Q: The target is a HAD-IA family hydrolase from Actinomycetota, and the binder is a 91-residue minibinder.

Target: MPGMPSAGPFDLVIFDHDGVLVDSEIIAMDLCASLLTEYGVPTTVDEAINVYLGGSLDTVMTAIENAGTVIDRDAFDARFHEELFDGFRRELNPIPGIRTLLEQLGAAAIPFVIASSGSSQRVSLGITTTKLVEFFPDHVITTRDHVERGKPFPDLFILAAKRAGIAPARCLVIEDSPHGIEAAHRAGMKVIGLSHRTPVARLAAADWIVTDAADILPLILVP

Starting binder: DEAARREYLRLLREARREVRRHPGDPPASVVEALLRYLERQVERNPEAVPMAPPLRVALRFIRAGEREGVDFSGARALVERLLRRAEAEER

Modelled complex:
């Protein structure tokens, strides 16, 4: 009797990409620290994590400009992403335990999809380099490229549920960010906050918080 | 009750050992996750979480694995024993 959660609360699991499927944020923060330092804002990786984790690249560029360095923002953005994607190809890992969770969901016949604020290019590269792509055919991947408004607006999660044919009230979101938690709730969905890199305190609004992906499956399966 | 808690832990640990005899089988992975969850709840939460619902789910995945040819007879016997105990306590 695989798929007992269809008698329980959820018919679809919606995964965020960055910080949930792939451990991309440490690579991004290493790069932020390096570029900040190069552009005259000496920054350690720990400082970058404390200040910039979960934020936009605009914030990094503003910090450089505030320190007195004139930058070409389009060129900086292009360089950041080129170097970020090179970093993905060299060293991106899946989030610990996440591959096992995807295999377990398959065994339980629970469908799952991706909804990410990242570009389609970023998501495709992330799941390919971490060998998770076999779990996600293209039609189950919803990205920033598919919506006009990203998180914290609900649009991304609503579209992901619509594409799967599942009512929002039957969807469970796995997220690692305050904006993602807010987006899930605005979509009428429950959310598990996964605290791998993001401190538990920042995920306080989630319906459940876990620090280990191995603890997710029982929350899905047990009524 | 401490004696009930010790008995649950003993049976859960034995059931997990039986399930681990099937590494790499997806149904075994699901059952292991549920039994691990229960063991941690019993160890860390002296005001017991209801034991029967996760055990009912575990038993369903054991039976699904058996339909696919996995020999869960040892694990099933232990999970059934755990479930009977948990259901008696619900009353």
């Amino acid at each position: 009797m695989p798929g007992m959660p269809s008698a329980g609360p959820f018919d679809l699991v919606i995964f965020d990409h960055d910080g949930v499927l792939v451990d991309s944020e440490i690579i991004a923060m290493d790069l932020c620290a390096s570029l900040l330092t190069e552009y005259g804002v000496p920054t350690t990786v720990d400082e970058a994590i404390n200040v910039y984790l979960g934020g936009s690249l605009d914030t990094v560029m503003t910090a450089i400009e505030n320190a007195g360095t004139v930058i070409d923002r389009d060129a900086f953005d292009a360089r950041f992403h080129e170097e970020l994607f090179d970093g993905f190809r060299r060293e991106l890992n899946p989030i610990p335990g996440i591959r096992t969770l995807l295999e377990q969901l398959g065994a339980a016949a629970i469908p799952f999809v991706i909804a990410s604020s990242g570009s389609s290019q970023r998501v495709s590269l992330g799941i390919t380099t971490t060998k998770l792509v076999e779990f996600f055919p293209d039609h189950v991947i919803t990205t920033r490229d598919h919506v006009e408004r990203g998180k914290p607006f609900p649009d991304l999660f609503i579209l992901a549920a619509k594409r799967a044919g599942i009512a929002p009230a039957r969807c469970l979101v796995i997220e690692d960010s305050p904006h993602g938690i807010e987006a899930a709730h605005r979509a009428g969905m429950k959310v598990i906050g996964l605290s791998h890199r993001t401190p538990v305190a920042r995920l306080a609004a989630a319906d459940w918080i876990v620090t280990d992906a191995a603890d997710i499956l029982p929350l899905i399966l047990v009524p | 009750d401490e004696a009930a808690r010790r008995e649950y832990l003993r049976l859960l640990r034995e059931a997990r050992r039986e399930v681990r005899r099937h590494p790499g089988d997806p149904p075994a992975s699901v059952v292991e996750a549920l039994l691990r969850y229960l063991e941690r709840q019993v160890e860390r939460n002296p005001e017991a979480v209801p034991m029967a619902p996760p055990l009912r789910v575990a038993l369903r995945f054991i039976r699904a694995g058996e339909r696919e040819g996995v020999d869960f007879s040892g694990a099933r016997a232990l999970v059934e024993r755990l479930l009977r105990r948990a259901e008696a306590e619900e009353r």

How does the binder sit?

A: Every structure and binding effect here is predicted, and none is measured. On the binder's second helix, Ser29 hydrogen-bonds to target Gln104, Val30 rests against Gln104 and Leu217, and Leu34 and Tyr37 cover Pro218. Arg36 forms salt bridges with target Asp212 and Asp215, and Arg40 with Asp215. On the third helix, Pro54 meets target Val222, Val57 meets Leu221, and Phe61 lies against Ala108 and Leu221. Arg60 and Ala64 reach the target's N-terminus.

Q: Each step edits the incumbent, the best design so far. What does binder Val30 to Tyr do, between target Gln104 and Leu217?

A: Predicted affinity decreases sharply, and no reliable binding pose emerges. The aromatic ring is probably too bulky for the space valine fills.

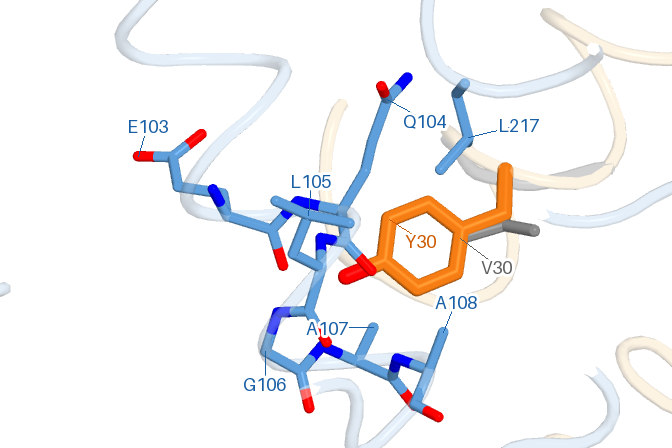
Val30 to Tyr, overlaid on the earlier pose near Gln104 and Leu217, with the old side chain gray, the new one orange and target residues blue. Only one of the repeated predictions is pictured each time, with dashes for its possible hydrogen bonds; the discussion ignores those that don't recur across predictions.

Q: What about Pro54 to Thr with Arg60 to Asn? The old residues touch target Val222 and Met4, respectively.

A: The pair is computed to be unfavorable. Thr54 still meets Val222 and Asn60 reaches target Pro5, but binder Val57 loses Leu221. The third helix may sit less snugly, through either edit.

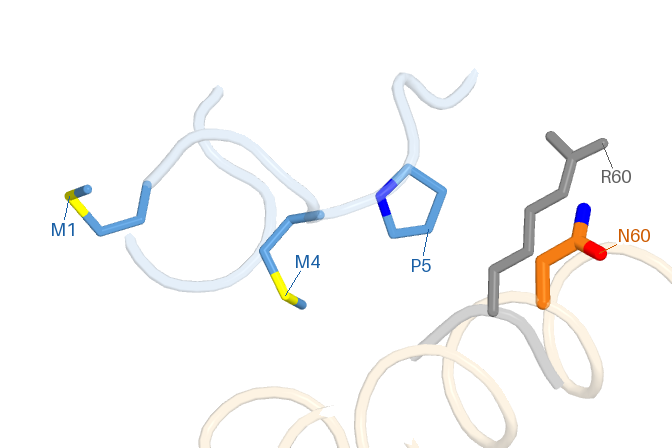
Arg60 to Asn, with target Met1, Met4 and Pro5.

Q: And Leu34 to Asn, on target Pro218, with Arg60 to Leu, beside Met4?

A: This comes out far behind in the prediction, with no dependable pose. A polar amide plausibly suits the nonpolar proline ring poorly, though Leu60 may contribute.

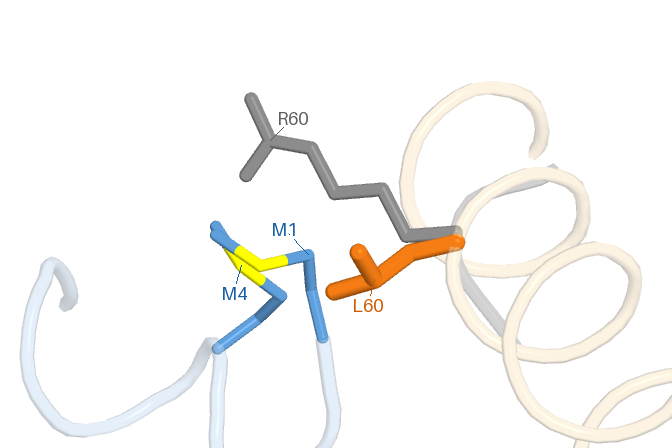
Arg60 to Leu, overlaid on the earlier pose near target Met1 and Met4.

Q: Binder Pro26 only grazes target Ala107. How does Pro26 to Val fare?

A: Predicted affinity increases, and this becomes the incumbent. Val26 lies against target Glu103, so its branched side chain probably covers more of that helix.

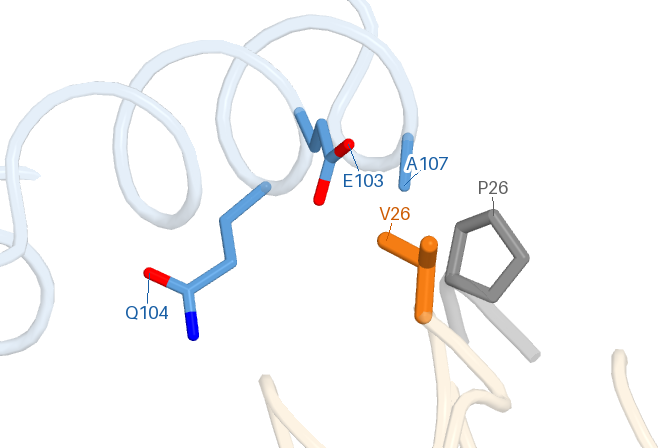
Pro26 to Val, with target Glu103, Gln104 and Ala107.

Q: What of Val26 to Arg, at target Glu103, together with Tyr37 to Glu, at Pro218?

A: The combination is computed to be strongly unfavorable, and its placement is uncertain. Arginine could in principle pair with Glu103, but both edits replace packing residues with charged ones, and Glu37 might be repelled by target Asp215. Their effects cannot be separated.

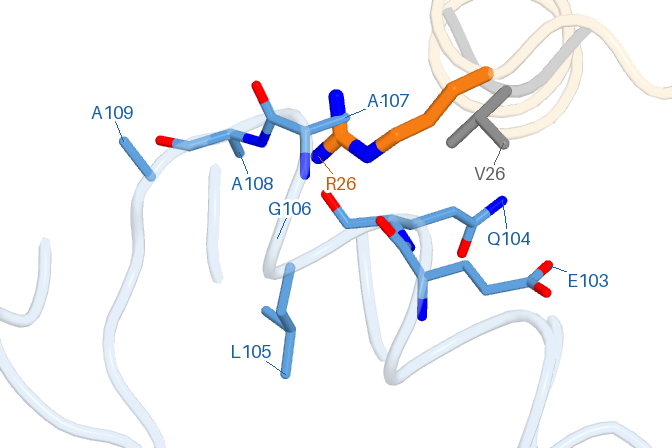
Val26 to Arg, overlaid on the earlier pose near target Glu103, Gln104 and Ala107.

Q: Suppose Leu34 to Asn is paired with Pro54 to Ile, changing the residues on target Pro218 and Val222?

A: Predicted affinity decreases steeply, without a convincing pose. Both variants carrying Asn34 behave this way, which suggests a need for nonpolar character there, although neither isolates it.

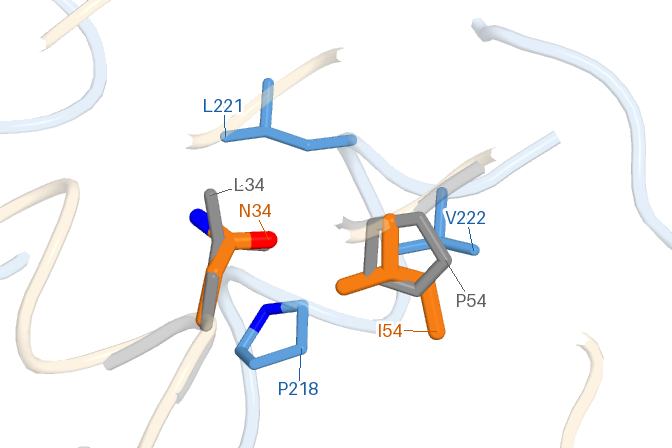
Leu34 to Asn and Pro54 to Ile, overlaid on the earlier pose near target Pro218, Leu221 and Val222.

Q: How about Val30 to Ile with Ala52 to Ser? Val30 touches target Gln104 and Leu217, while Ala52 has no lasting contact.

A: The pair comes out ahead in the prediction, and both edits carry forward. Ile30 keeps the same partners, and Ser52 stays clear of the target. Isoleucine may fill the space better while retaining valine's branching near the backbone, but the credit could be shared.

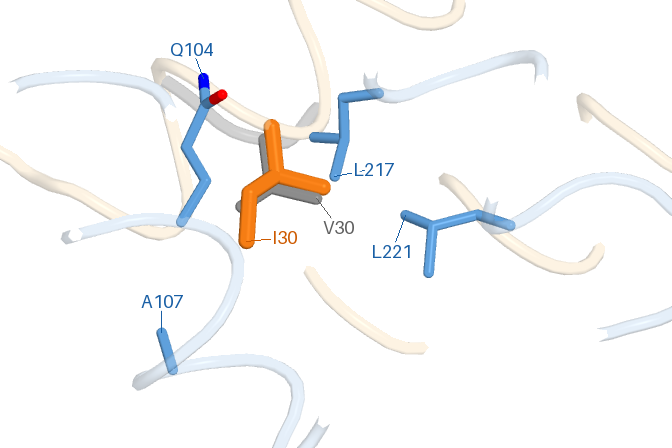
Val30 to Ile, with target Gln104, Ala107, Leu217 and Leu221.

Q: Neither Pro27 nor Gly74 touches the target consistently. What happens with Pro27 to Phe and Gly74 to Ala?

A: Together they are computed to be favorable and join the incumbent. Phe27 now rests on target Ala107, plausibly extending the nonpolar interface. Ala74 makes no steady contact but might stabilize the binder's fourth helix, as alanine often does in place of glycine. Either could matter.

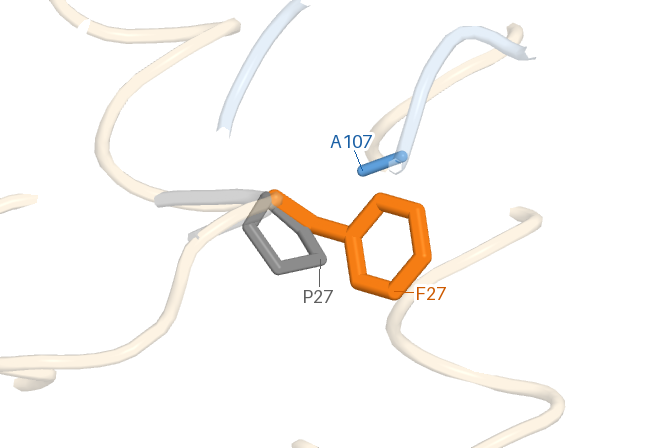
Pro27 to Phe, with target Ala107.

Q: Binder Arg40 has a salt bridge to target Asp215. What does Arg40 to Tyr do?

A: Predicted affinity is essentially unchanged, so the incumbent stays. Tyr40 lies against target Met1 and hydrogen-bonds to its backbone. That may offset the lost bridge, or the bridge may add little.

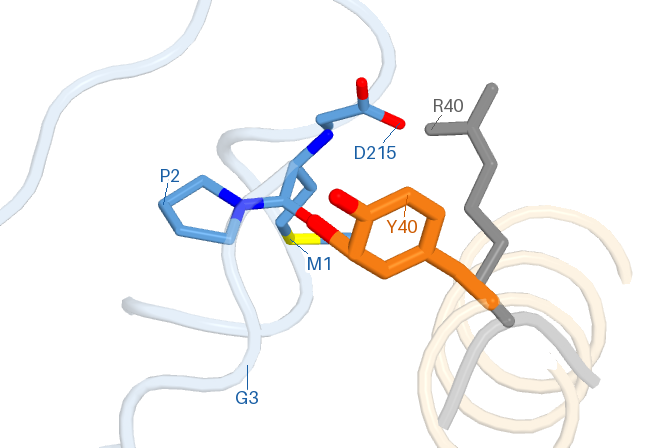
Arg40 to Tyr, with target Met1, Pro2, Gly3 and Asp215.

Q: And Ser29 to Ala with Ala33 to Met? Ser29 hydrogen-bonds to target Gln104, and Ala33 sits against Pro218.

A: The variant comes out far behind in the prediction and has no trustworthy pose. Alanine lacks serine's hydrogen-bonding hydroxyl, while methionine may crowd a close approach between helices. Either or both could be responsible.

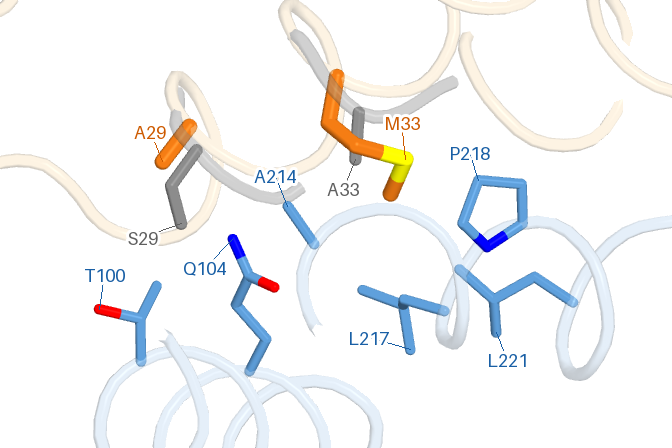
Ser29 to Ala and Ala33 to Met, with target residues including Gln104, Ala214 and Pro218.

Q: What about Leu34 to Phe, on target Pro218, with Arg36 to Gln, where the arginine pairs with Asp215?

A: Predicted affinity decreases. Phe34 spreads across target Leu217, Pro218, Leu221 and Val222, while Gln36 only brushes Asp212, Ala214 and Asp215. Losing the salt bridge may outweigh the wider packing, or the ring itself may fit awkwardly.

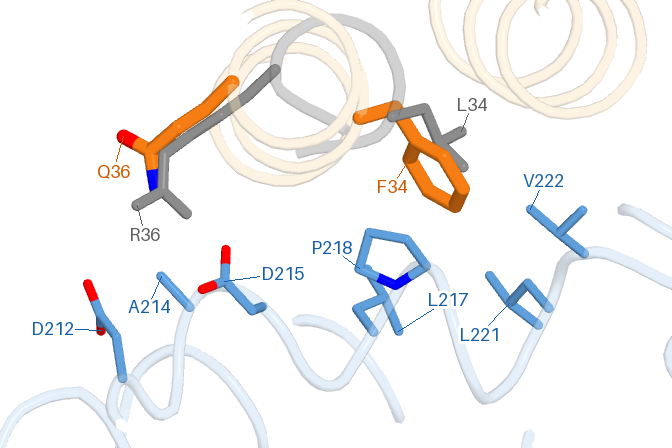
Leu34 to Phe and Arg36 to Gln, with target residues including Asp215, Pro218 and Leu221.

Q: Ile30 touches target Gln104 and Leu217, and Met51, in a binder loop, has no regular contact. How do Ile30 to Leu and Met51 to Glu fare?

A: They are computed to be highly unfavorable. Leu30 keeps the same partners and Glu51 stays off the target, but binder Phe27 loses Ala107. Leucine's different branching might shift the helix, or the new charge might disturb the loop. The contacts alone don't explain so large an effect.

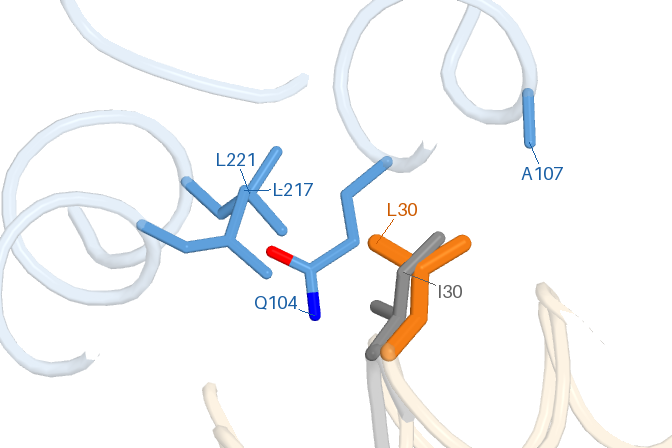
Ile30 to Leu, with target Gln104, Ala107, Leu217 and Leu221.

Q: What does Ser29 to Met do on its own, given serine's hydrogen bonds to target Gln104?

A: Predicted affinity decreases greatly. Met29 reaches target Thr100 and keeps the backbone hydrogen bond to Gln104, but the side-chain bond is gone. Binder Phe61 picks up target Pro5, while Val26 loses Glu103 and Gln104, and Phe27 loses Ala107. As the alanine variant also suggests, the small hydroxyl side chain probably anchors this end of the helix.

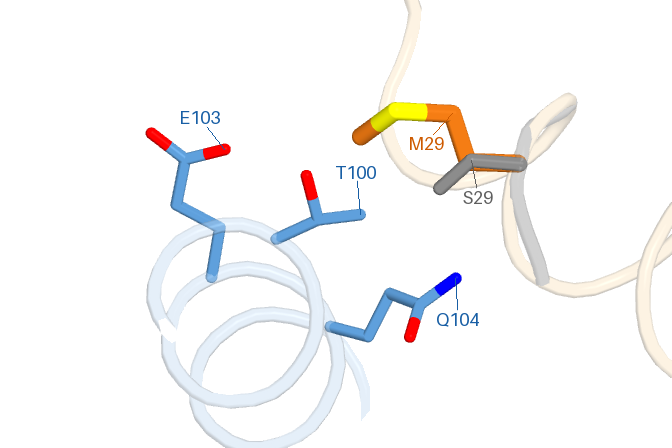
Ser29 to Met, with target Thr100, Glu103 and Gln104.

Q: And Ala33 to Met with Arg60 to Val? Ala33 lies on target Pro218, and Arg60 now just skims Ala7.

A: The prediction puts this pair far behind. Met33 meets target Ala214 instead, Val60 touches Met4, and binder Leu34 loses Pro218. Both Met33 variants fare poorly, consistent with a long side chain pushing the helix away, though each includes another edit.

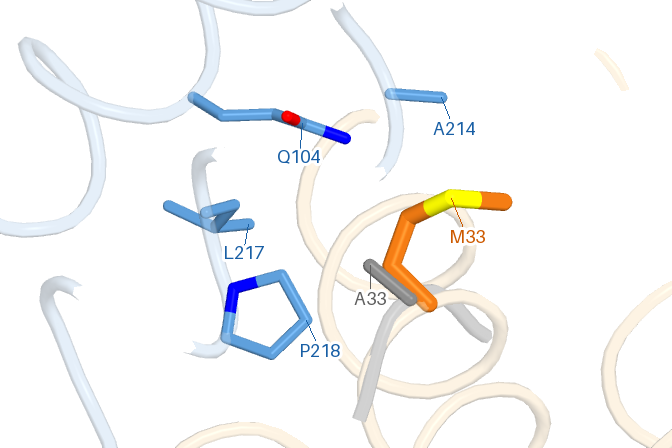
Ala33 to Met, with target Gln104, Ala214, Leu217 and Pro218.

Q: What of Arg60 to Lys alone, at that light contact with target Ala7?

A: It comes out about level in the prediction, and the incumbent stays. Lys60 has no persistent target contact, so arginine's touch there appears dispensable.

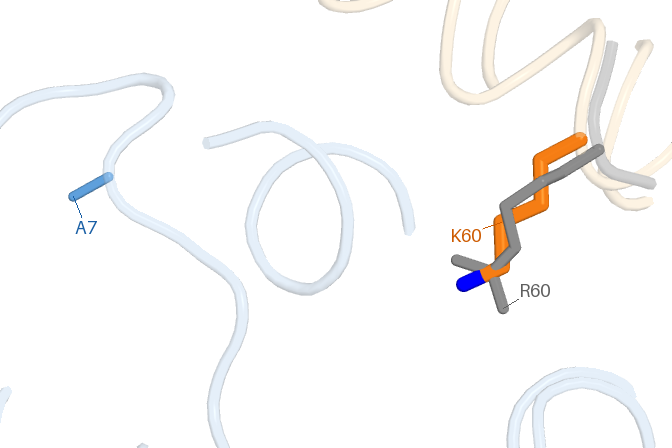
Arg60 to Lys, with target Ala7.

Q: Which design is best overall?

A: The incumbent, carrying Pro26 to Val, Pro27 to Phe, Val30 to Ile, Ala52 to Ser and Gly74 to Ala. It comes out far ahead of the start in the prediction, with a confidently modelled interface.

Final binder: DEAARREYLRLLREARREVRRHPGDVFASIVEALLRYLERQVERNPEAVPMSPPLRVALRFIRAGEREGVDFSAARALVERLLRRAEAEER

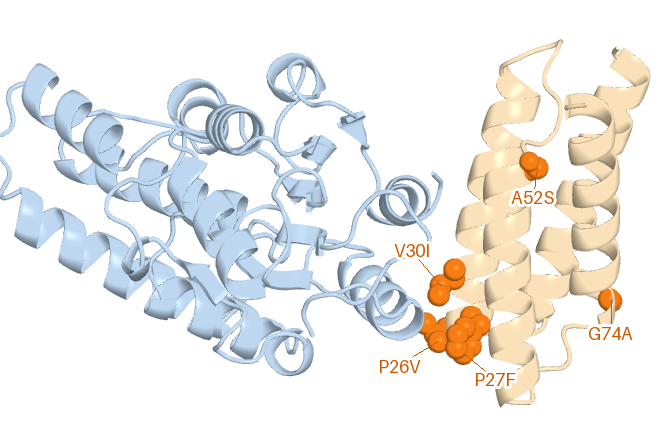
The final complex, with the target pale blue, the binder pale orange and side chains that differ from the start as orange spheres.

Q: What does this target want from a binder?

A: The predictions favor nonpolar packing across two target patches, Glu103 to Ala108 and Leu217 to Val222, supported by polar anchors. On the first, they favor binder Val26 along Glu103, Gln104 and Ala107, and Ser29 hydrogen-bonded to Gln104. Each of those is backed by a single-edit comparison. From paired edits, they also favor Phe27 on Ala107 and Ile30 between Gln104 and Leu217.

Around target Pro218, they favor keeping a small Ala33, a nonpolar Leu34 and an aromatic Tyr37, with Arg36 paired to Asp215, though none is tested alone. Binder Pro54, Val57 and Phe61 complete the packing on Val222, Leu221 and Ala108. Position 40 tolerates tyrosine, and position 60 tolerates lysine.

The predictions most directly disfavor methionine at 29 and tyrosine at 30. With less certainty, they argue against alanine at 29, leucine at 30, methionine at 33, asparagine at 34, and charged replacements at 26 and 37. Throughout, they favor a side chain that fits and preserves its neighbors' contacts over one that merely touches more of the target.